# A minibinder on the helical surface of a chemotaxis protein

The surface we want to cover is a long helical stripe of leucines, isoleucines, valines and alanines, with polar residues along its edges and a phenylalanine near the C-terminus. It belongs to a methyl-accepting chemotaxis protein from Pseudomonadaceae, and our sequence may be just one domain of it.

Here is the target: MVEYASKASAALEQINSHIGRISAQNIQVGTATEEQSSVVEDINRNIVDINELTVGTSHIADQLNQASSDLQALSSQLDGLVGRFRL

And here is the starting binder, 93 residues long: SSPMERYAERIVADPRSGPFPSPRIDRLMVRASESLLDAVRLFFELSRQVAAQRAGRPSPPLAADQALARRLPQAIADAKRDIEELQRLDAAS

In silico complex, binder last:
């Protein structure tokens, strides 16, 4: 009887500790996601400047345009996944 | 039972579990975030170098620009792979 209660108490303490780590790590992922969202907005503003690059840098400008689109989509997808996996 | 109770039951059964539904999802979430941020940093670094060249400001040699240009698609592919794996695990759960 006492032995089972002691094991249950130890398990609850481990669970509480893990909940504390979940909260901390969830904040880290949320912060990274918020940083990514801010950066995506900056990427959108920079697209106009990139599209005005000279012909001599045309290939790199095209690559940056494609990268901007890809990064925006990936950031949105990750942000959604973080929200679904919080609990 | 509540979602927190189900998570607690999983931790008791496997105390190595992370803060998300499984240790695998936890590690993938962190890795995907880091991979995406690395790709974004490369994007801005290459963008800044191209902008400097256009403005006539001092800029790295052409070889450095080409190295960044080669790394950017790889970094995006890595981030995409990590995020798609998370999406598949989410759909399976």
């Amino acid at each position: 009887m006492v032995e089972y209660a002691s094991k249950a108490s130890a398990a609850l303490e481990q669970i509480n500790s893990h909940i504390g780590r979940i909260s901390a790590q969830n904040i880290q992922v949320g912060t990274a996601t918020e940083e990514q969202s801010s950066v995506v907005e900056d990427i959108n503003r920079n697209i106009v400047d990139i599209n005005e690059l000279t012909v001599g840098t045309s290939h790199i400008a095209d690559q940056l345009n494609q990268a901007s689109s890809d990064l925006q989509a990936l950031s949105s997808q990750l942000d959604g996944l973080v929200g679904r996996f919080r609990l | 039972s509540s979602p927190m109770e189900r998570y607690a039951e999983r931790i008791v059964a496997d105390p190595r579990s992370g803060p998300f539904p499984s240790p695998r999802i936890d590690r993938l979430m962190v890795r995907a975030s880091e991979s995406l941020l690395d790709a974004v940093r490369l994007f801005f670094e290459l963008s800044r170098q191209v902008a400097a060249q256009r403005a006539g400001r001092p800029s790295p040699p052409l070889a450095a620009d080409q190295a960044l240009a080669r790394r950017l698609p790889q970094a995006i592919a890595d981030a995409k792979r990590d995020i798609e794996e998370l999406q598949r695990l989410d759909a399976a759960s």

Every complex we discuss is computed, and every effect on binding is an estimate from that model rather than a measurement.

The binder lays its second and third helices along the stripe, from around target Leu53 to target Phe85. We compare each mutant with the working design, meaning the best so far, and carry substitutions forward only when the mutant improves on it.

## The middle of the stripe and the Ile60 patch

We begin with L36K, and predicted affinity is lower. Binder Leu36, in helix 2, rests against target Gln36, Leu74 and Ser75. Lysine makes a hydrogen bond to Ser75 but lets go of Leu74. That bond probably cannot repay the cost of putting a charge among leucines.

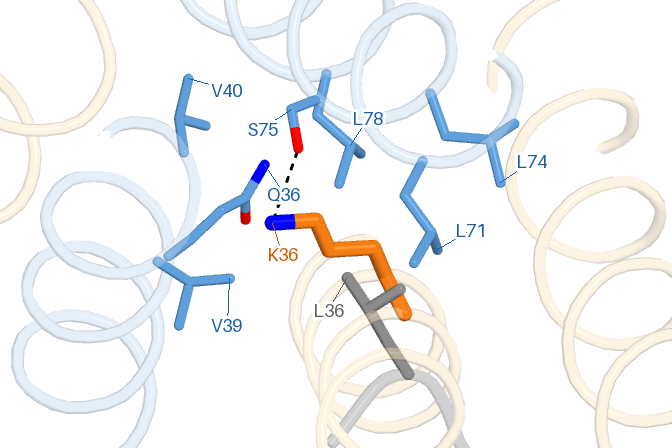
L36K, with the old side chain in gray, the new one in orange and target residues, including Gln36, Leu74 and Ser75, in blue. Dashes in these pictures mark polar contacts in a single prediction; the discussion ignores those that don't recur across predictions.

With D65Q, predicted affinity is higher, and this becomes the working design. Binder Asp65, in helix 3, has no lasting contact with the target, and glutamine only grazes target Ile60 as the binder shifts. Removing a charge near a hydrophobic patch may help, but so faint a contact explains little.

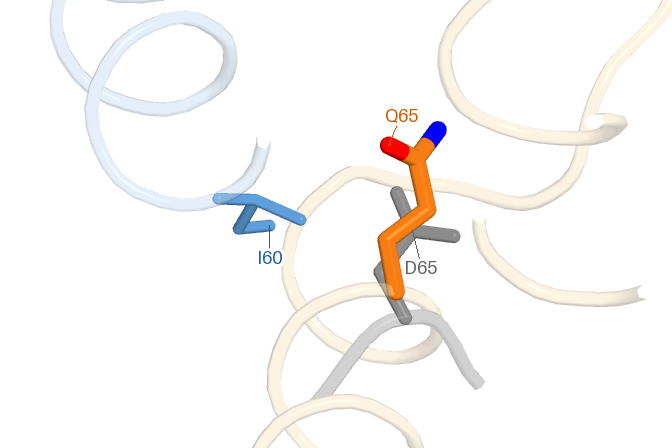
D65Q beside target Ile60, with the old binder laid onto the new pose.

S33M/V50Y leaves predicted affinity about the same. In helix 2, binder Met33 only brushes the target, as serine does. Binder Tyr50 keeps valine's contacts with target Ile60 and Leu64 and also reaches target Ile50. The binder moves, with no evident benefit from the larger side chains.

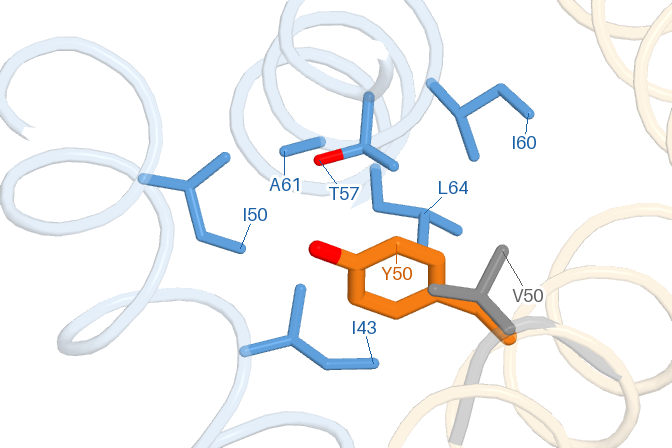
V50Y near target Ile50, Ile60 and Leu64, with the old binder superposed on the new pose.

Now take L36M/A69H, where predicted affinity is far lower. Binder Met36 lies against target Leu71, Leu74, Ser75 and Leu78. In helix 3, His69 keeps alanine's contact with target Ile60 and adds a hydrogen bond to target Gln63. These contacts look reasonable and do not explain the drop. The pose changes too, and we cannot separate the substitutions.

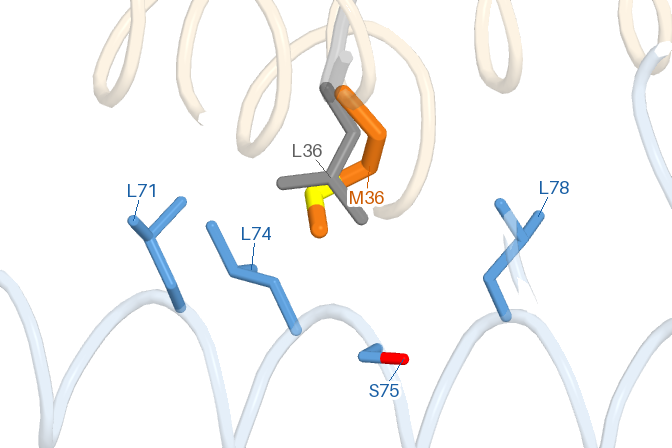
L36M among target Leu71, Leu74, Ser75 and Leu78, with the old binder overlaid on the new pose.

## The C-terminal end and the Ser75 edge

For R10M/D90G, predicted affinity hardly moves. Binder position 10, in helix 1, trades target Leu87 for Arg86. In helix 3, glycine gives up Asp90's packing and its salt bridge to target Arg84, leaving a backbone hydrogen bond to that arginine. New contacts in the shifted pose, such as binder Phe20 against target Leu87, may compensate.

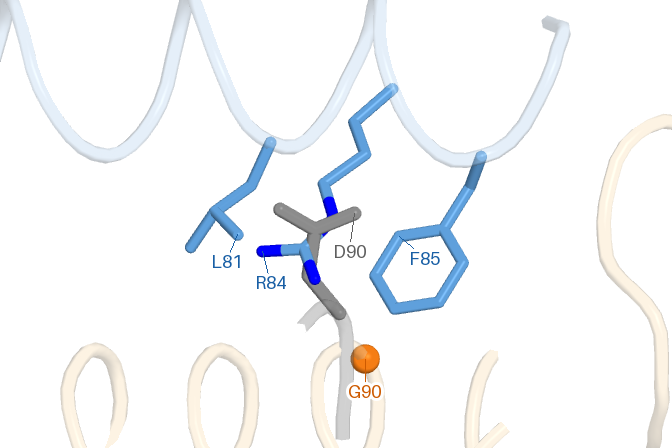
D90G beside target Leu81, Arg84 and Phe85.

G18S gives much the same predicted affinity. Neither glycine nor serine at this binder loop position holds a contact with the target. The pose adjusts and binder Phe20 meets target Leu87, to no clear advantage.

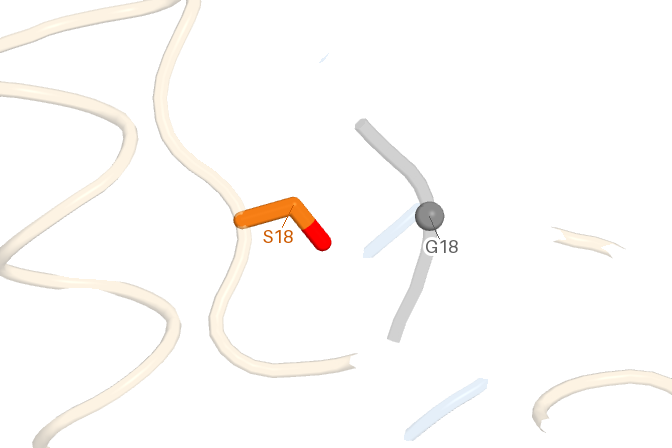
G18S, with the old binder laid onto the new pose and no target residue close enough to draw.

With L36N/K80M, predicted affinity is lower. Binder Asn36 hydrogen-bonds to target Ser75 and meets target Gln36 and Leu78, but loses target Ile15 and Leu74. In helix 3, Met80 leans on target Leu74 just as lysine does. The resemblance to L36K makes position 36 the likelier cause, though the pair cannot prove it.

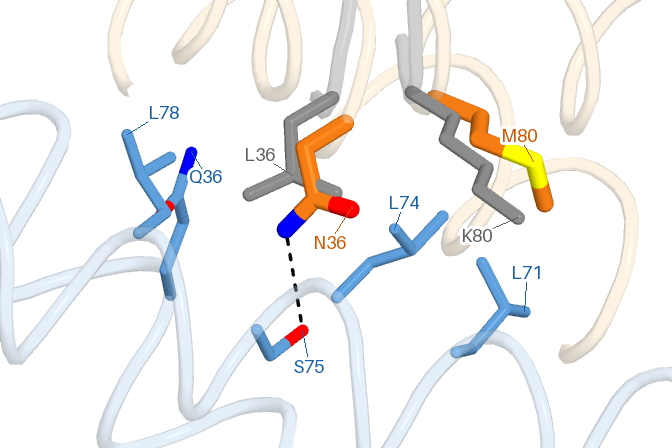
L36N/K80M near target Gln36, Leu74, Ser75 and Leu78, with the old binder superposed on the new pose.

P19I makes no real difference to predicted affinity. In the working design, the binder's loop residue Pro19 has no steady partner. Isoleucine only skims target Phe85 and Arg86, presumably burying too little surface to matter.

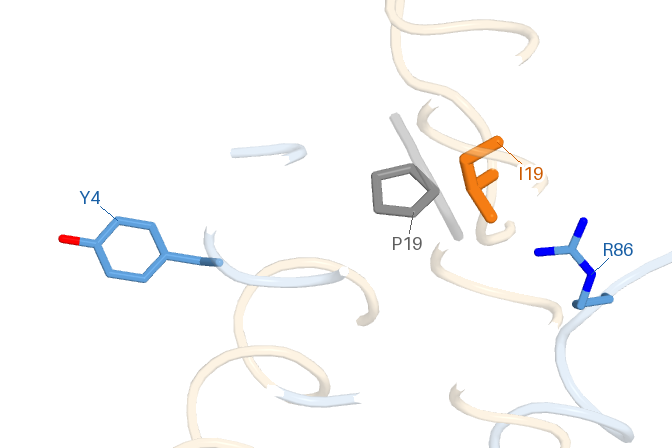
P19I with target Tyr4 and Arg86.

Next is P15V/L89I: predicted affinity is higher, and both substitutions join the working design. In helix 1, Val15 lightly touches target Val82 and Arg86, where proline has no stable contact. In helix 3, Ile89 sits more fully against target Phe85 than leucine does. The binder also resettles, so that its Met4 meets target Leu71, and its Tyr7 lies on target Ser75 and hydrogen-bonds to Asp79. Binder Leu46 and Asp90 lose some packing. The gain may come from engaging helix 1, from the fit at Phe85, or from both.

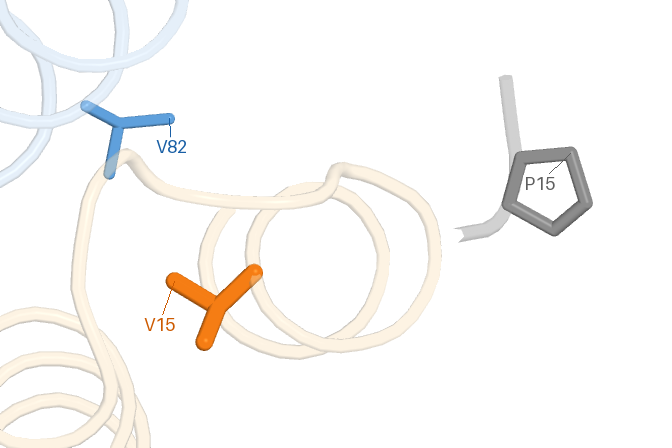
P15V beside target Val82, with the old binder overlaid on the new pose.

## Along the stripe from Thr57 to Arg86

V50L/I89L keeps predicted affinity roughly level. Binder Leu50 stays on target Thr57 and exchanges Ile60 for Ala61, while binder Gln53 loses its hydrogen bond to Thr57. Restoring leucine at binder position 89 loosens the contact with target Phe85, so the level result cautions us against crediting isoleucine alone for the previous gain.

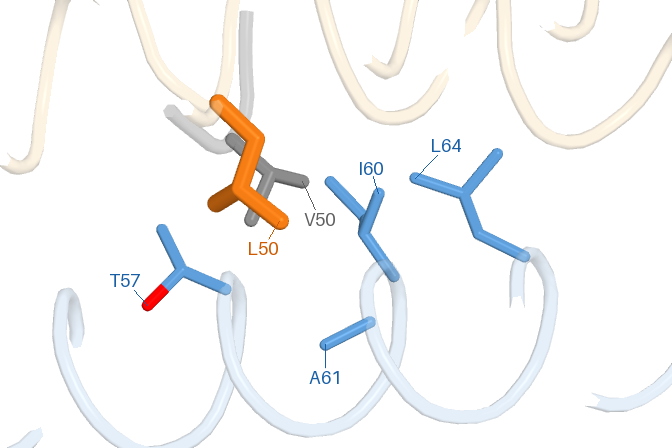
V50L among target Thr57, Ile60, Ala61 and Leu64.

For R10L/L86M, predicted affinity is essentially unchanged. Binder Arg10 now forms a salt bridge with target Asp79, which leucine cannot keep, while Met86 in helix 3 preserves the contact with target Leu81. A new salt bridge from binder Asp14 to target Arg86 may offset the loss.

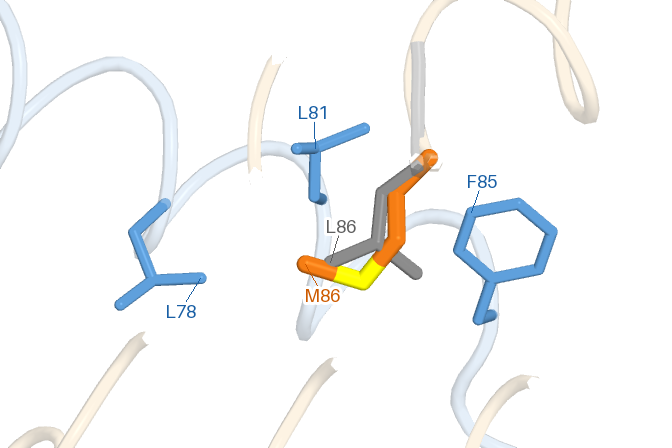
L86M beside target Leu78, Leu81 and Phe85.

With L36Q/D90G, predicted affinity stays about where it is. The binder's Gln36 hydrogen-bonds to target Ser75 and rests on Leu78 in place of Leu74, and binder Gly90 again replaces the salt bridge to target Arg84 with a backbone bond. So a polar residue at 36 can be tolerated, perhaps because binder Ile76 and Ala79 take over covering target Leu74 here.

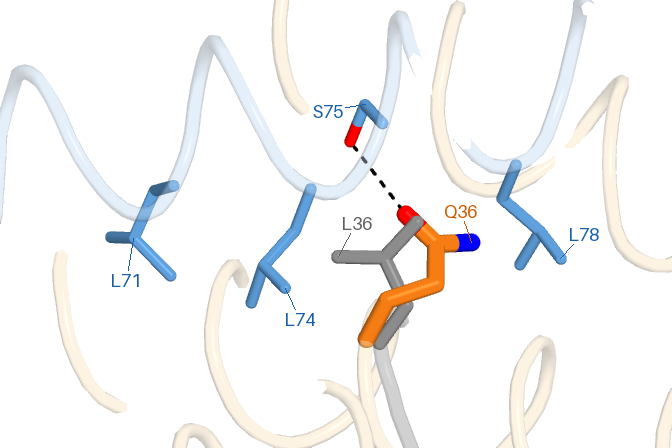
L36Q among target Leu71, Leu74, Ser75 and Leu78.

G18S returns on the present working design, and predicted affinity is little changed. This time the binder's glycine is just within reach of target Arg86, and with serine a backbone hydrogen bond forms. Such bonds compete with water, which may be why this one adds so little.

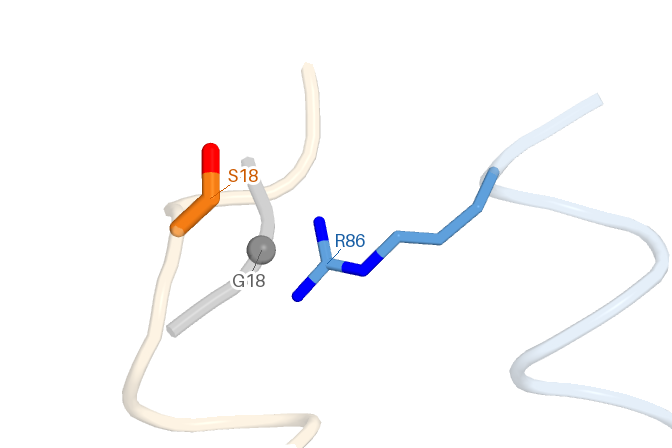
G18S beside target Arg86.

After I83V, predicted affinity holds steady. Either side chain reaches from binder helix 3 to target Leu74 and Leu78, so isoleucine's extra carbon appears dispensable.

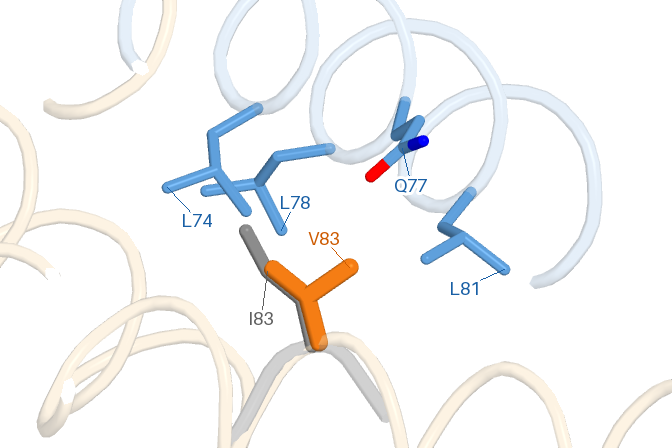
I83V near target Leu74, Gln77, Leu78 and Leu81.

Q53K/P73L gives higher predicted affinity, and we carry both forward. In helix 2, binder Gln53 touches target Leu53 and hydrogen-bonds to Thr57, whereas lysine merely grazes Thr57. Binder Leu73 brushes target Gln63, where proline has no steady contact. Nearby, binder Leu46 regains target Ile60, and binder Val50 moves onto target Leu64. The direct contacts hardly explain the gain. Proline disrupts helical hydrogen bonding, so replacing it may steady helix 3, but neither substitution is tested alone.

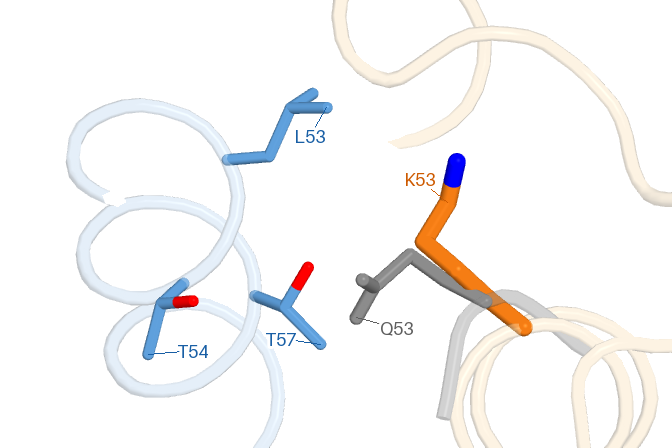
Q53K beside target Leu53, Thr54 and Thr57.

## The patches around Phe85 and Leu64

With M29R/I89E, predicted affinity is far lower. Binder Met29, in helix 2, covers target Leu81, Val82 and Phe85, and arginine retains only Phe85. Binder Glu89 loses isoleucine's contact with that same ring. The pose shifts, and some helix 1 contacts go as well. Charged groups probably suit this hydrophobic patch poorly, although we cannot say which costs more.

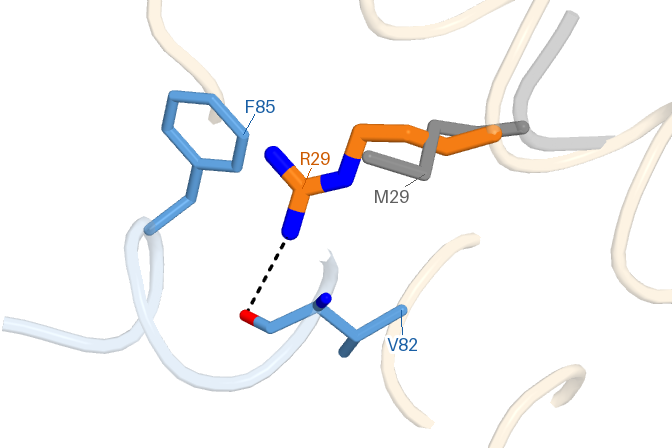
M29R near target Val82 and Phe85, with the old binder laid onto the new pose.

Then comes F20M/L86W, whose predicted affinity is much lower. From the binder's loop, Phe20 nestles against target Val82, Phe85 and Arg86, and methionine holds none of them. Binder Trp86 adds target Leu78 and Val82 to leucine's partners, Leu81 and Phe85, yet binder Met4 and Ile11 lose contacts. The cause could be the missing phenyl ring, crowding by tryptophan, or both.

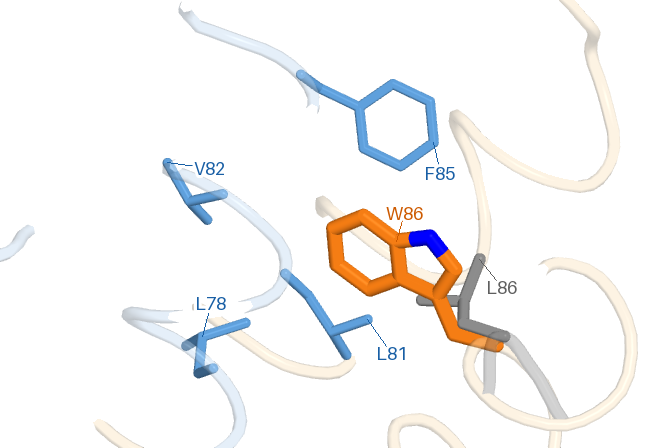
L86W among target Leu78, Leu81, Val82 and Phe85, with the old binder superposed on the new pose.

For L46Y, predicted affinity comes out lower. From helix 2, tyrosine meets target Ile60 and Leu64, just as leucine does. Elsewhere, however, binder Leu62 leaves target Gly56 and binder Leu72 leaves target Ala67. The bulkier ring may be holding its neighbours off the surface.

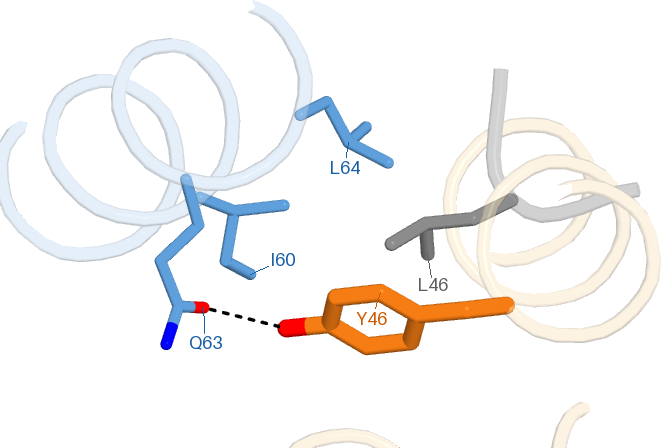
L46Y beside target Ile60, Gln63 and Leu64.

D90E leaves predicted affinity about the same. Like aspartate, the binder's glutamate lies against target Arg84 and Phe85 and forms a salt bridge with the arginine, whose flexible side chain can presumably accommodate either length.

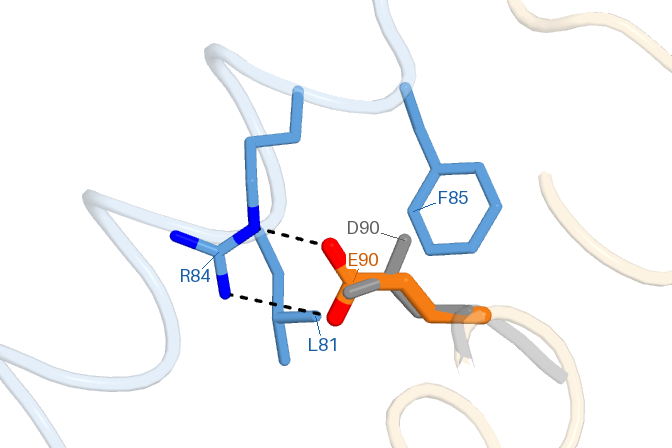
D90E with target Leu81, Arg84 and Phe85.

## The whole interface

The best design of the series carries P15V/Q53K/D65Q/P73L/L89I. Its predicted affinity is far higher than that of the start, and its interface is modelled with confidence.

Its sequence is: SSPMERYAERIVADVRSGPFPSPRIDRLMVRASESLLDAVRLFFELSRQVAAKRAGRPSPPLAAQQALARRLLQAIADAKRDIEELQRIDAAS

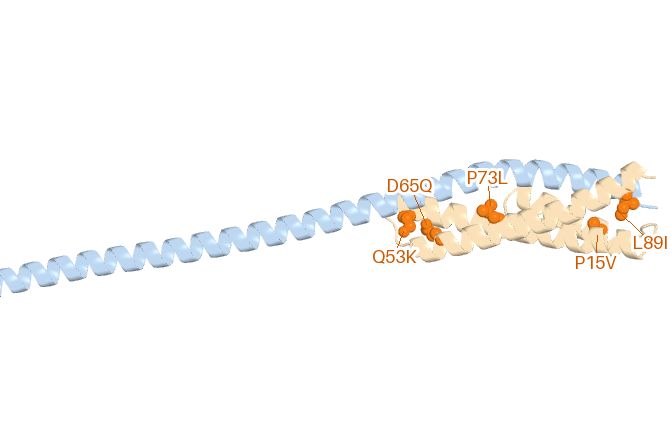
The whole final complex, with the target in pale blue, the binder in pale orange and the side chains that differ from the start as orange spheres.

So what does this target want from a binder? The predictions favor hydrophobic cover along the whole stripe. At one end, binder Leu46 and Val50 cover the patch formed by target Ile60 and Leu64. In the middle, binder Val40, Phe43, Ile76 and Ile83 follow the target from Leu64 to Leu78, with Met4, Tyr7 and Ile11 of helix 1 alongside. At the other end, binder Phe20, Met29, Leu86 and Ile89 gather around target Phe85. Several of these, including Phe43, are never varied, so their role is inferred from contacts alone.

The predictions prefer leucine to tyrosine at binder position 46. Nothing tried beats leucine at 36, where lysine is unfavorable and no mutant with a hydrogen bond to target Ser75 comes out ahead. Around target Phe85, they favor an aromatic ring at binder position 20 and medium-sized nonpolar side chains at 29, 86 and 89. They also favor glutamine over aspartate at 65, and the paired substitutions that remove the helical prolines at 15 and 73. Binder positions 10, 18, 19, 50, 83 and 90 appear more forgiving.

What the models advise against is charge on the hydrophobic patches, and extra bulk that gains contacts for one residue, or merely keeps them, while its neighbours lose theirs.